Interviewer: What surface does this antibody Fv cover on its target, the copper chaperone PCu(A)C from Shewanella?

Target: MIFNLKQLLKPALLLALLNTSGVIAGELMVHDAWVRAMPPNARAVPVYLSVHNGSEKDIALTAIETPMGRIELHQSIQQGEMMKMQRVERIEVAAHTMVKLAPMGYHGMLLDMQAPPAAGEKVALTLHFDNGETARIDAPVIAGQGEMMASGHEHHH

Starting design: VH: EVQLVESGGGLVQPGRSLRLSCTASGFTFSDYNMSWVRQAPGKGLEWVAEINSFAGIPHTEYAESVKGRFTISRDDSKSIVYLQMNSLRTEDTALYYCTRIGYEIIPSLKFRALAMDVWGKGTTVTVSS VL: DIQMTQSPSSVSASVGDRVTITCRASQSVNVSLNWYQQKPGKAPKLLIYAASILQSGVPSRFSGSGSGTDFTLTISSLQPEDFASYFCQQSLSFKSTFGGGTKVEME

Here is the predicted structure of the unmutated complex.
Amino acid sequence: MIFNLKQLLKPALLLALLNTSGVIAGELMVHDAWVRAMPPNARAVPVYLSVHNGSEKDIALTAIETPMGRIELHQSIQQGEMMKMQRVERIEVAAHTMVKLAPMGYHGMLLDMQAPPAAGEKVALTLHFDNGETARIDAPVIAGQGEMMASGHEHHH
Amino acid sequence: EVQLVESGGGLVQPGRSLRLSCTASGFTFSDYNMSWVRQAPGKGLEWVAEINSFAGIPHTEYAESVKGRFTISRDDSKSIVYLQMNSLRTEDTALYYCTRIGYEIIPSLKFRALAMDVWGKGTTVTVSS
Amino acid sequence: DIQMTQSPSSVSASVGDRVTITCRASQSVNVSLNWYQQKPGKAPKLLIYAASILQSGVPSRFSGSGSGTDFTLTISSLQPEDFASYFCQQSLSFKSTFGGGTKVEME
């Protein structure tokens, strides 16, 4: 067996490659993608994911695209005693490292949407990297801290 | 009755600061985005800033003419939205309106409409020497 | 930023006239366009949202149409209370923008 050639290549082709050795390392992987469910009036929706650079070369994430709207890359930074978001043009992913887009760090911000995605839906994402590679992943829409989704539209009684 | 009441306007010299307040009542304040819109004497409407209804670090946006000088913030426990205006200029002279961003879900279009469905009466800011 | 170009800047009209106001966006805003009415000395009031949907309490003589970049507000038969300024606003972008306004005046 070699790296899941049943999924990418015919099994018979794998058997013919007796001189193939080792596992192919250095792959770009995108995983743990999700979108925070937000109230219907939200103008901005957070997008989170992880990028693993298994390759020998530094790369950068330069864009995330979706049919649902426009995604900006942002970074949460502390400025004085306040936290604020700052747009960034790229997120560096050094060789053999992983970068996590998560709350309170780097993240995507979905904007200009006709409707915010609802919990239980999926958002198709296409990631673009400075080396010309792309990656596609479907991100489930999940109630985040529960506070906003469970209580954000809760009527005060 | 849904109401927005602005306060804090006045006459100030260029380079000084003012903080506007907008007190909301009659609706669940934390559910709504809030915005400031200004109107210079005899002129049209200019969007100034808006703050998301998001818990945690609410996303904010500003008109380029005020970015870096003005800060919008909210206190959901008091149902107040603020506009901190620093380094004021004569061109900031205007009537400043507080607005609520109302919404409607239109399922047949898979669309949520956003509009300024509630306005205050405004508070006047005059910046002159 | 999305620029909104509104025309005409003013129109002189009589009661009973049909009045048409146009609004053009510098890029598509789909149907995310609102119209506001402002009478002298008063705050603006929401008239139409989502390009064509009348706000509650707005008379049926008002109508809105368009999608993408070109939008129209029509008053089918002008009434005395309709002499006011009208503003379009795109609401697609977080950085919302208004048109320059149209003043509808008595001839």

Designer: Mostly loops, around target Pro40 to Ala44 and Met113 to Pro116. All the structures and binding effects here are computed, not measured. Binder residues carry HC or LC for heavy or light chain, and unprefixed residues are the target's. Numbering runs sequentially along each chain.

Interviewer: What happens with HC Arg112 to Met together with LC Ser96 to Glu?

Designer: HC Arg112 hydrogen-bonds to the backbone of Pro40, Ala42 and Met113, pairs backbones with Gln114, and rests against Ala115 and Pro116. LC Ser96 grazes Arg43. The candidate ranks far worse, with no reliable pose. Losing the arginine's bonds could explain that, but the mutations are not separated.

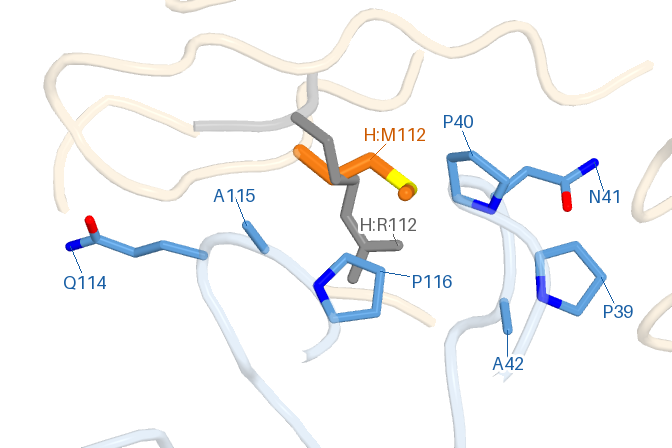
HC Arg112 (gray) to Met (orange), overlaid on the earlier pose, with target Pro40, Ala42 and Gln114 in blue. Only one of the repeated predictions is pictured each time, with dashes for its possible hydrogen bonds; the description keeps to bonds found in a majority of the models.

Interviewer: And LC Leu92 to Tyr?

Designer: The leucine only brushes Arg43, Asp112 and Met113. The mutation is predicted to be harmless, but is not kept. Tyrosine finds no lasting contact, and HC Ile105 leaves Pro40, apparently at little cost.

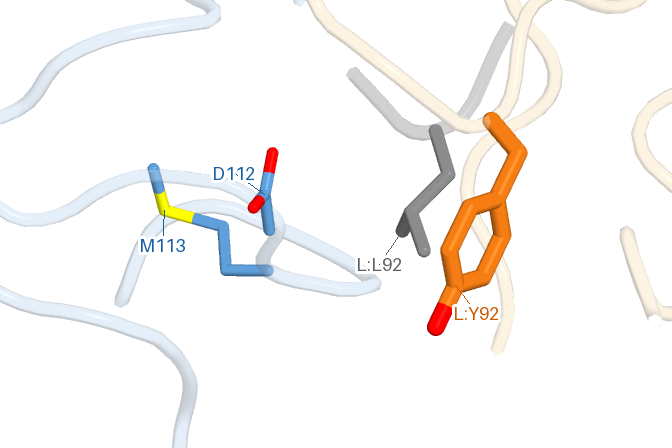
LC Leu92 to Tyr beside target Asp112 and Met113.

Interviewer: What about HC Arg112 to Asp?

Designer: This replaces the arginine bridging both loops, and the modelled interaction gets much weaker. No dependable pose emerges. Aspartate is short, and its side chain cannot donate hydrogen bonds to backbone carbonyls, which probably breaks the bridge.

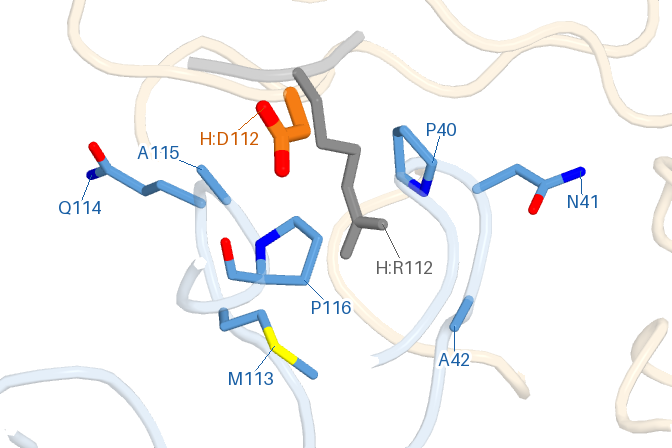
HC Arg112 to Asp, overlaid on the earlier pose, near target Pro40, Ala42 and Met113.

Interviewer: How does LC Lys95 to Pro fare?

Designer: The lysine has no stable target contact. This candidate ranks far better and becomes the current lead. Proline makes no lasting contact either, but the pose shifts. HC Asn33 gains a hydrogen bond to the Asn41 backbone, and LC Ser93 switches its bonding from Arg43 to Asp112. Arg43 also loses its bond with HC Asn52 and its packing with HC Glu50. Proline restricts the backbone, so it may hold LC CDR3 in a favorable shape.

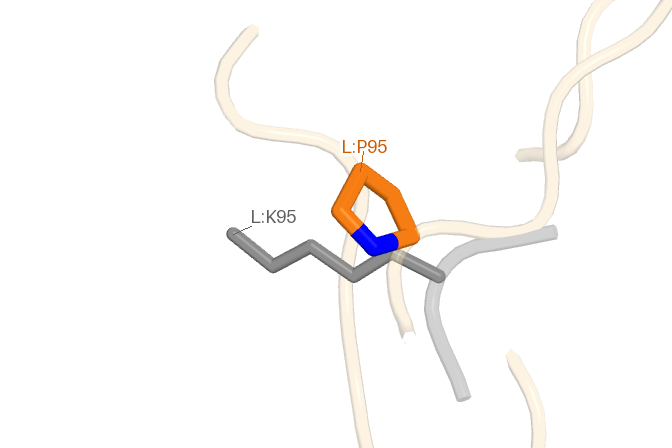
LC Lys95 to Pro, with no target residue near enough to draw.

Interviewer: From there, LC Leu92 to Glu?

Designer: The leucine now lies against Asp112, and its backbone bonds to Arg43. The mutation is predicted to be harmful. Glutamate only skims both. Despite some new contacts elsewhere, LC Ser93 loses its bond to Asp112, and HC Phe111 and LC Asn30 leave Gln114. Repulsion from the acidic Asp112 is a likely cause.

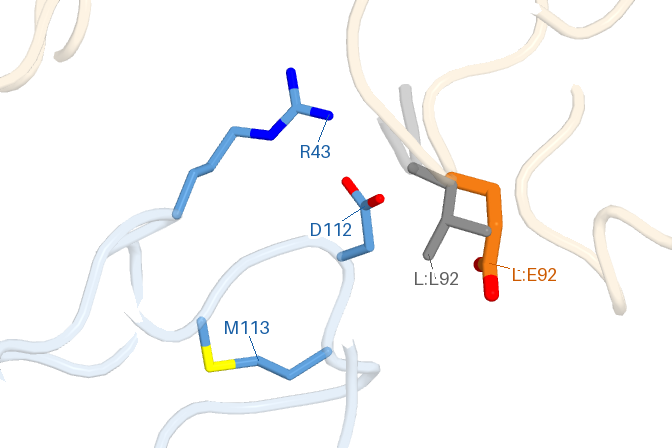
LC Leu92 to Glu near target Arg43, Asp112 and Met113.

Interviewer: What does LC Ser91 to Arg do?

Designer: The serine's backbone hydrogen-bonds to Arg43. The candidate ranks far worse than the current lead and cannot be placed with confidence. A bulky positive side chain probably crowds or repels Arg43.

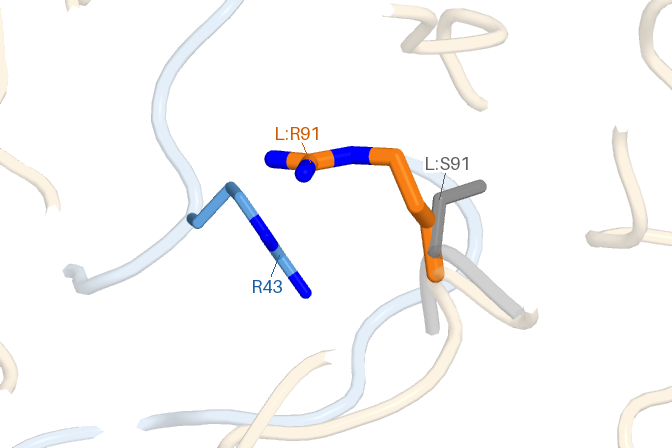
LC Ser91 to Arg, overlaid on the earlier pose, beside target Arg43.

Interviewer: And LC Leu92 to Asp?

Designer: Again the leucine starts in contact with Arg43 and Asp112. The modelled interaction gets weaker. Aspartate hardly reaches either, and the same contacts with Asp112 and Gln114 disappear as with glutamate. Two acids of different lengths behaving alike suggests that charge is the trouble.

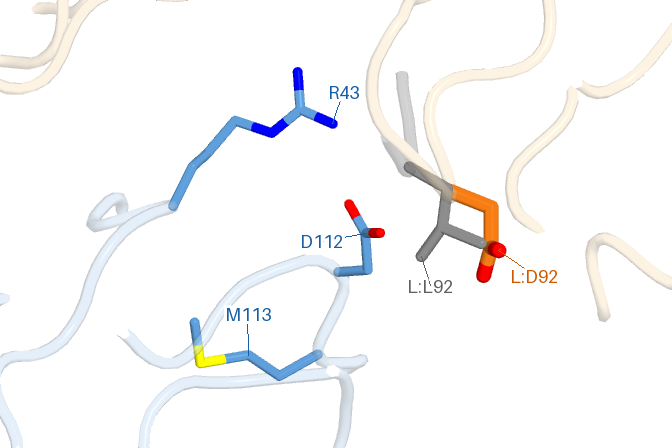
LC Leu92 to Asp near target Arg43, Asp112 and Met113.

Interviewer: What about HC Phe54 to Leu?

Designer: This CDR2 phenylalanine sits against Met38. The ranking is essentially unchanged, so phenylalanine stays. Leucine also meets Met38, suggesting that this hydrophobic contact needs no aromatic ring.

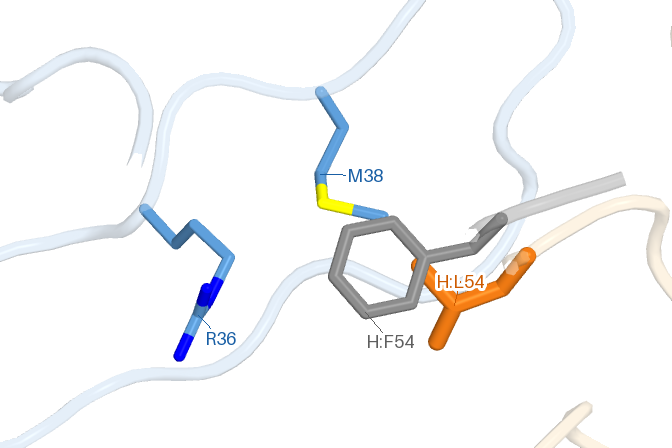
HC Phe54 to Leu beside target Arg36 and Met38.

Interviewer: How about HC Tyr103 to Asn?

Designer: The tyrosine, in CDR3, leans on Asn41. Replacing it is predicted to be very harmful. Asparagine still touches Asn41, while contacts elsewhere rearrange and LC Ser96 loses a hydrogen bond to Arg43. The contacts do not readily explain so large a drop.

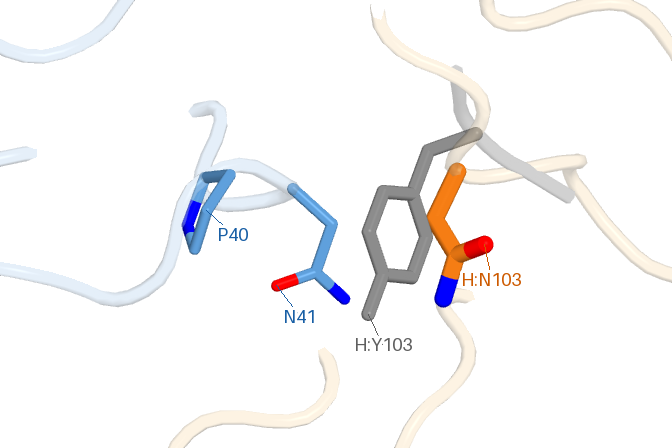
HC Tyr103 to Asn beside target Pro40 and Asn41.

Interviewer: And LC Ser96 to Asp?

Designer: In the current lead, the serine hydrogen-bonds to Arg43. The modelled interaction gets stronger, and the mutation is carried forward. Aspartate forms a salt bridge with Arg43, which probably helps by adding charge attraction to an existing polar contact.

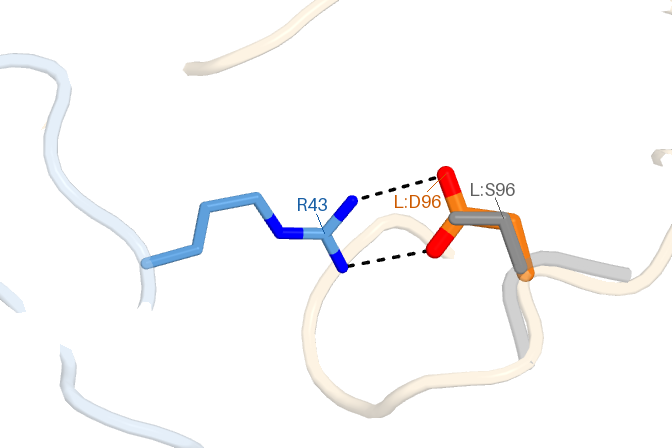
LC Ser96 to Asp beside target Arg43.

Interviewer: What comes of HC Ala55 to Lys?

Designer: The alanine has no persistent partner on the target. The candidate ranks about level and is set aside. Lysine finds no partner either, perhaps facing solvent, though HC Ser53 loses its bond to Asn41.

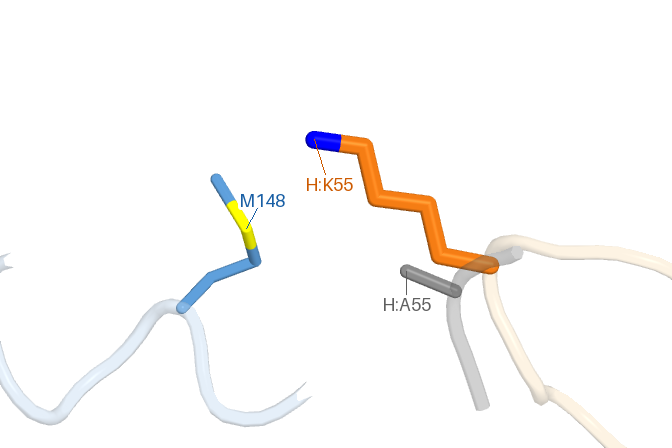
HC Ala55 to Lys, shown with target Met148.

Interviewer: And LC Asn30 to Ser?

Designer: This CDR1 asparagine rests on Gln114. The mutation is predicted to be harmless, and the current lead stands. The smaller serine only grazes Gln114, so that contact seems to contribute little.

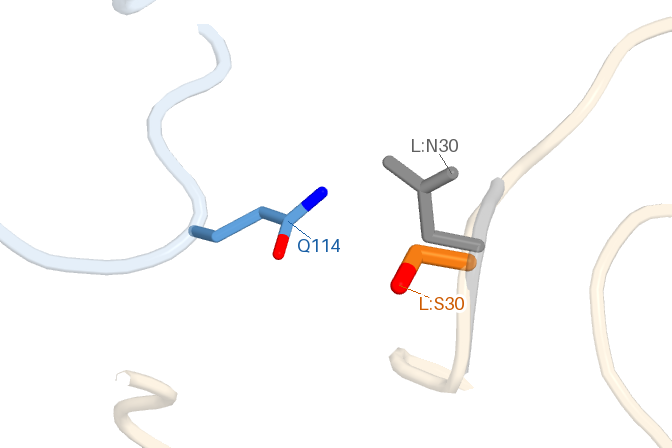
LC Asn30 to Ser beside target Gln114.

Interviewer: What about HC Arg112 to Val?

Designer: Here the arginine bonds to the backbone of Pro40, Ala42 and Gln114 and lies along Ala115 and Pro116. Valine ranks far worse and yields no trustworthy pose. Like methionine and aspartate, it lacks arginine's hydrogen-bond donors on a long side chain, the likely common cause.

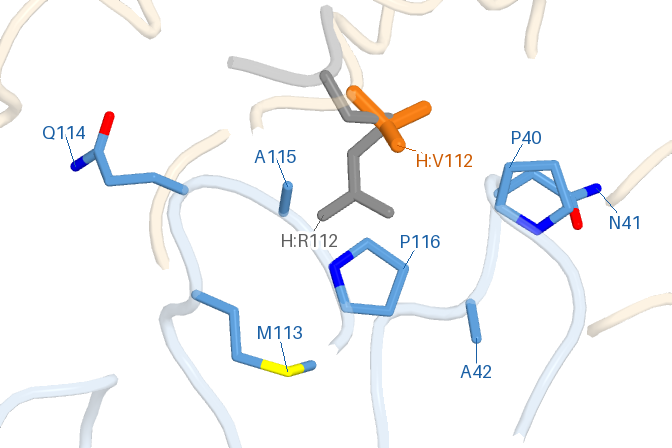
HC Arg112 to Val, overlaid on the earlier pose, near target Pro40, Ala42 and Gln114.

Interviewer: What happens with HC Gly56 to Asp plus HC Tyr103 to Thr?

Designer: The glycine makes no regular contact, and the tyrosine touches Asn41. The pair is predicted to be helpful, making this the current lead. HC Asp56 forms a salt bridge with Arg36, and HC Thr103 fits against Pro40 and Asn41. HC Phe54 gains Asn41 and Ala42, and HC Ile57 gains Arg36, while HC Leu114 leaves Asn41. The charge pair may help, or threonine's methyl group may suit Pro40, but neither mutation can take sole credit.

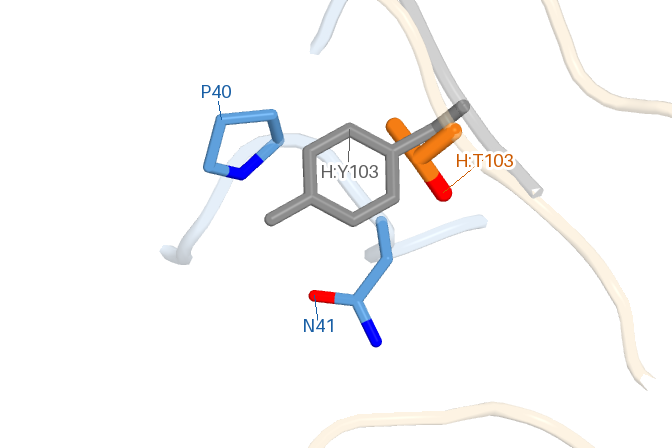
HC Tyr103 to Thr beside target Pro40 and Asn41.

Interviewer: And HC Ser53 to Asp with HC Asp56 to Gly?

Designer: The serine bonds to Asn41, and the aspartate pairs with Arg36. The candidate ranks about the same and is not adopted. Both interactions vanish, with HC Asp53 just brushing Met38, and HC Asn33 loses a bond to Asn41. HC Phe54 moves from Met38 and Pro39 onto Ala44, Val45 and Pro46. That packing may offset the losses, or the lost bonds may matter little.

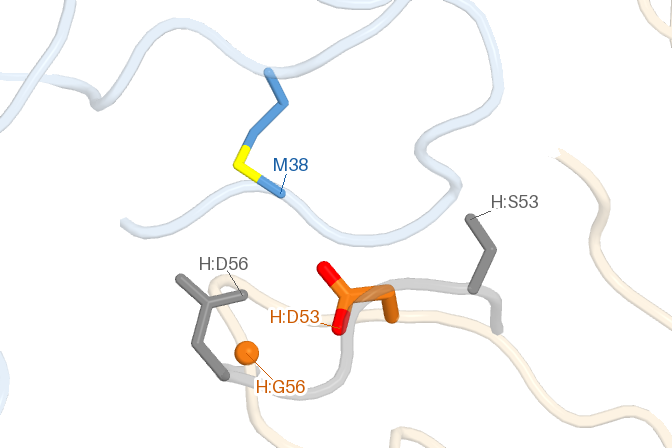
HC Ser53 to Asp and HC Asp56 to Gly near target Met38, with the old binder overlaid on the new pose.

Interviewer: Which design ranks best overall?

Designer: The one combining LC Lys95 to Pro, LC Ser96 to Asp, HC Gly56 to Asp and HC Tyr103 to Thr. It ranks far better than the start, with a confidently predicted interface.

Its sequence: VH: EVQLVESGGGLVQPGRSLRLSCTASGFTFSDYNMSWVRQAPGKGLEWVAEINSFADIPHTEYAESVKGRFTISRDDSKSIVYLQMNSLRTEDTALYYCTRIGTEIIPSLKFRALAMDVWGKGTTVTVSS VL: DIQMTQSPSSVSASVGDRVTITCRASQSVNVSLNWYQQKPGKAPKLLIYAASILQSGVPSRFSGSGSGTDFTLTISSLQPEDFASYFCQQSLSFPDTFGGGTKVEME

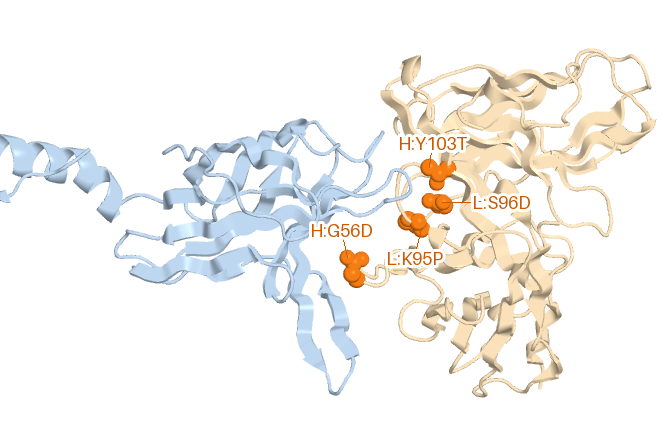
The whole final complex, with the target pale blue, the binder pale orange and side chains that differ from the start as orange spheres.

Interviewer: So what does this target want from a binder?

Designer: The predictions favor arginine at HC 112, reaching the backbone of both target loops, and acidic partners for Arg43, supplied by HC Glu50 and LC Asp96. They also favor proline at LC 95, probably for loop shape. Around Asn41, the best design places polar HC Asn33 and HC Ser53, while Met38 accepts either phenylalanine or leucine at HC 54. HC Thr103 and HC Asp56 are favored together, though the Arg36 salt bridge may be dispensable.

The predictions argue against replacing HC Arg112, or putting arginine at LC 91 beside Arg43, an acid at LC 92 beside Asp112, or asparagine at HC 103. Charge preference appears to be local: within the same LC loop, aspartate is predicted to help facing Arg43 and to hurt facing Asp112.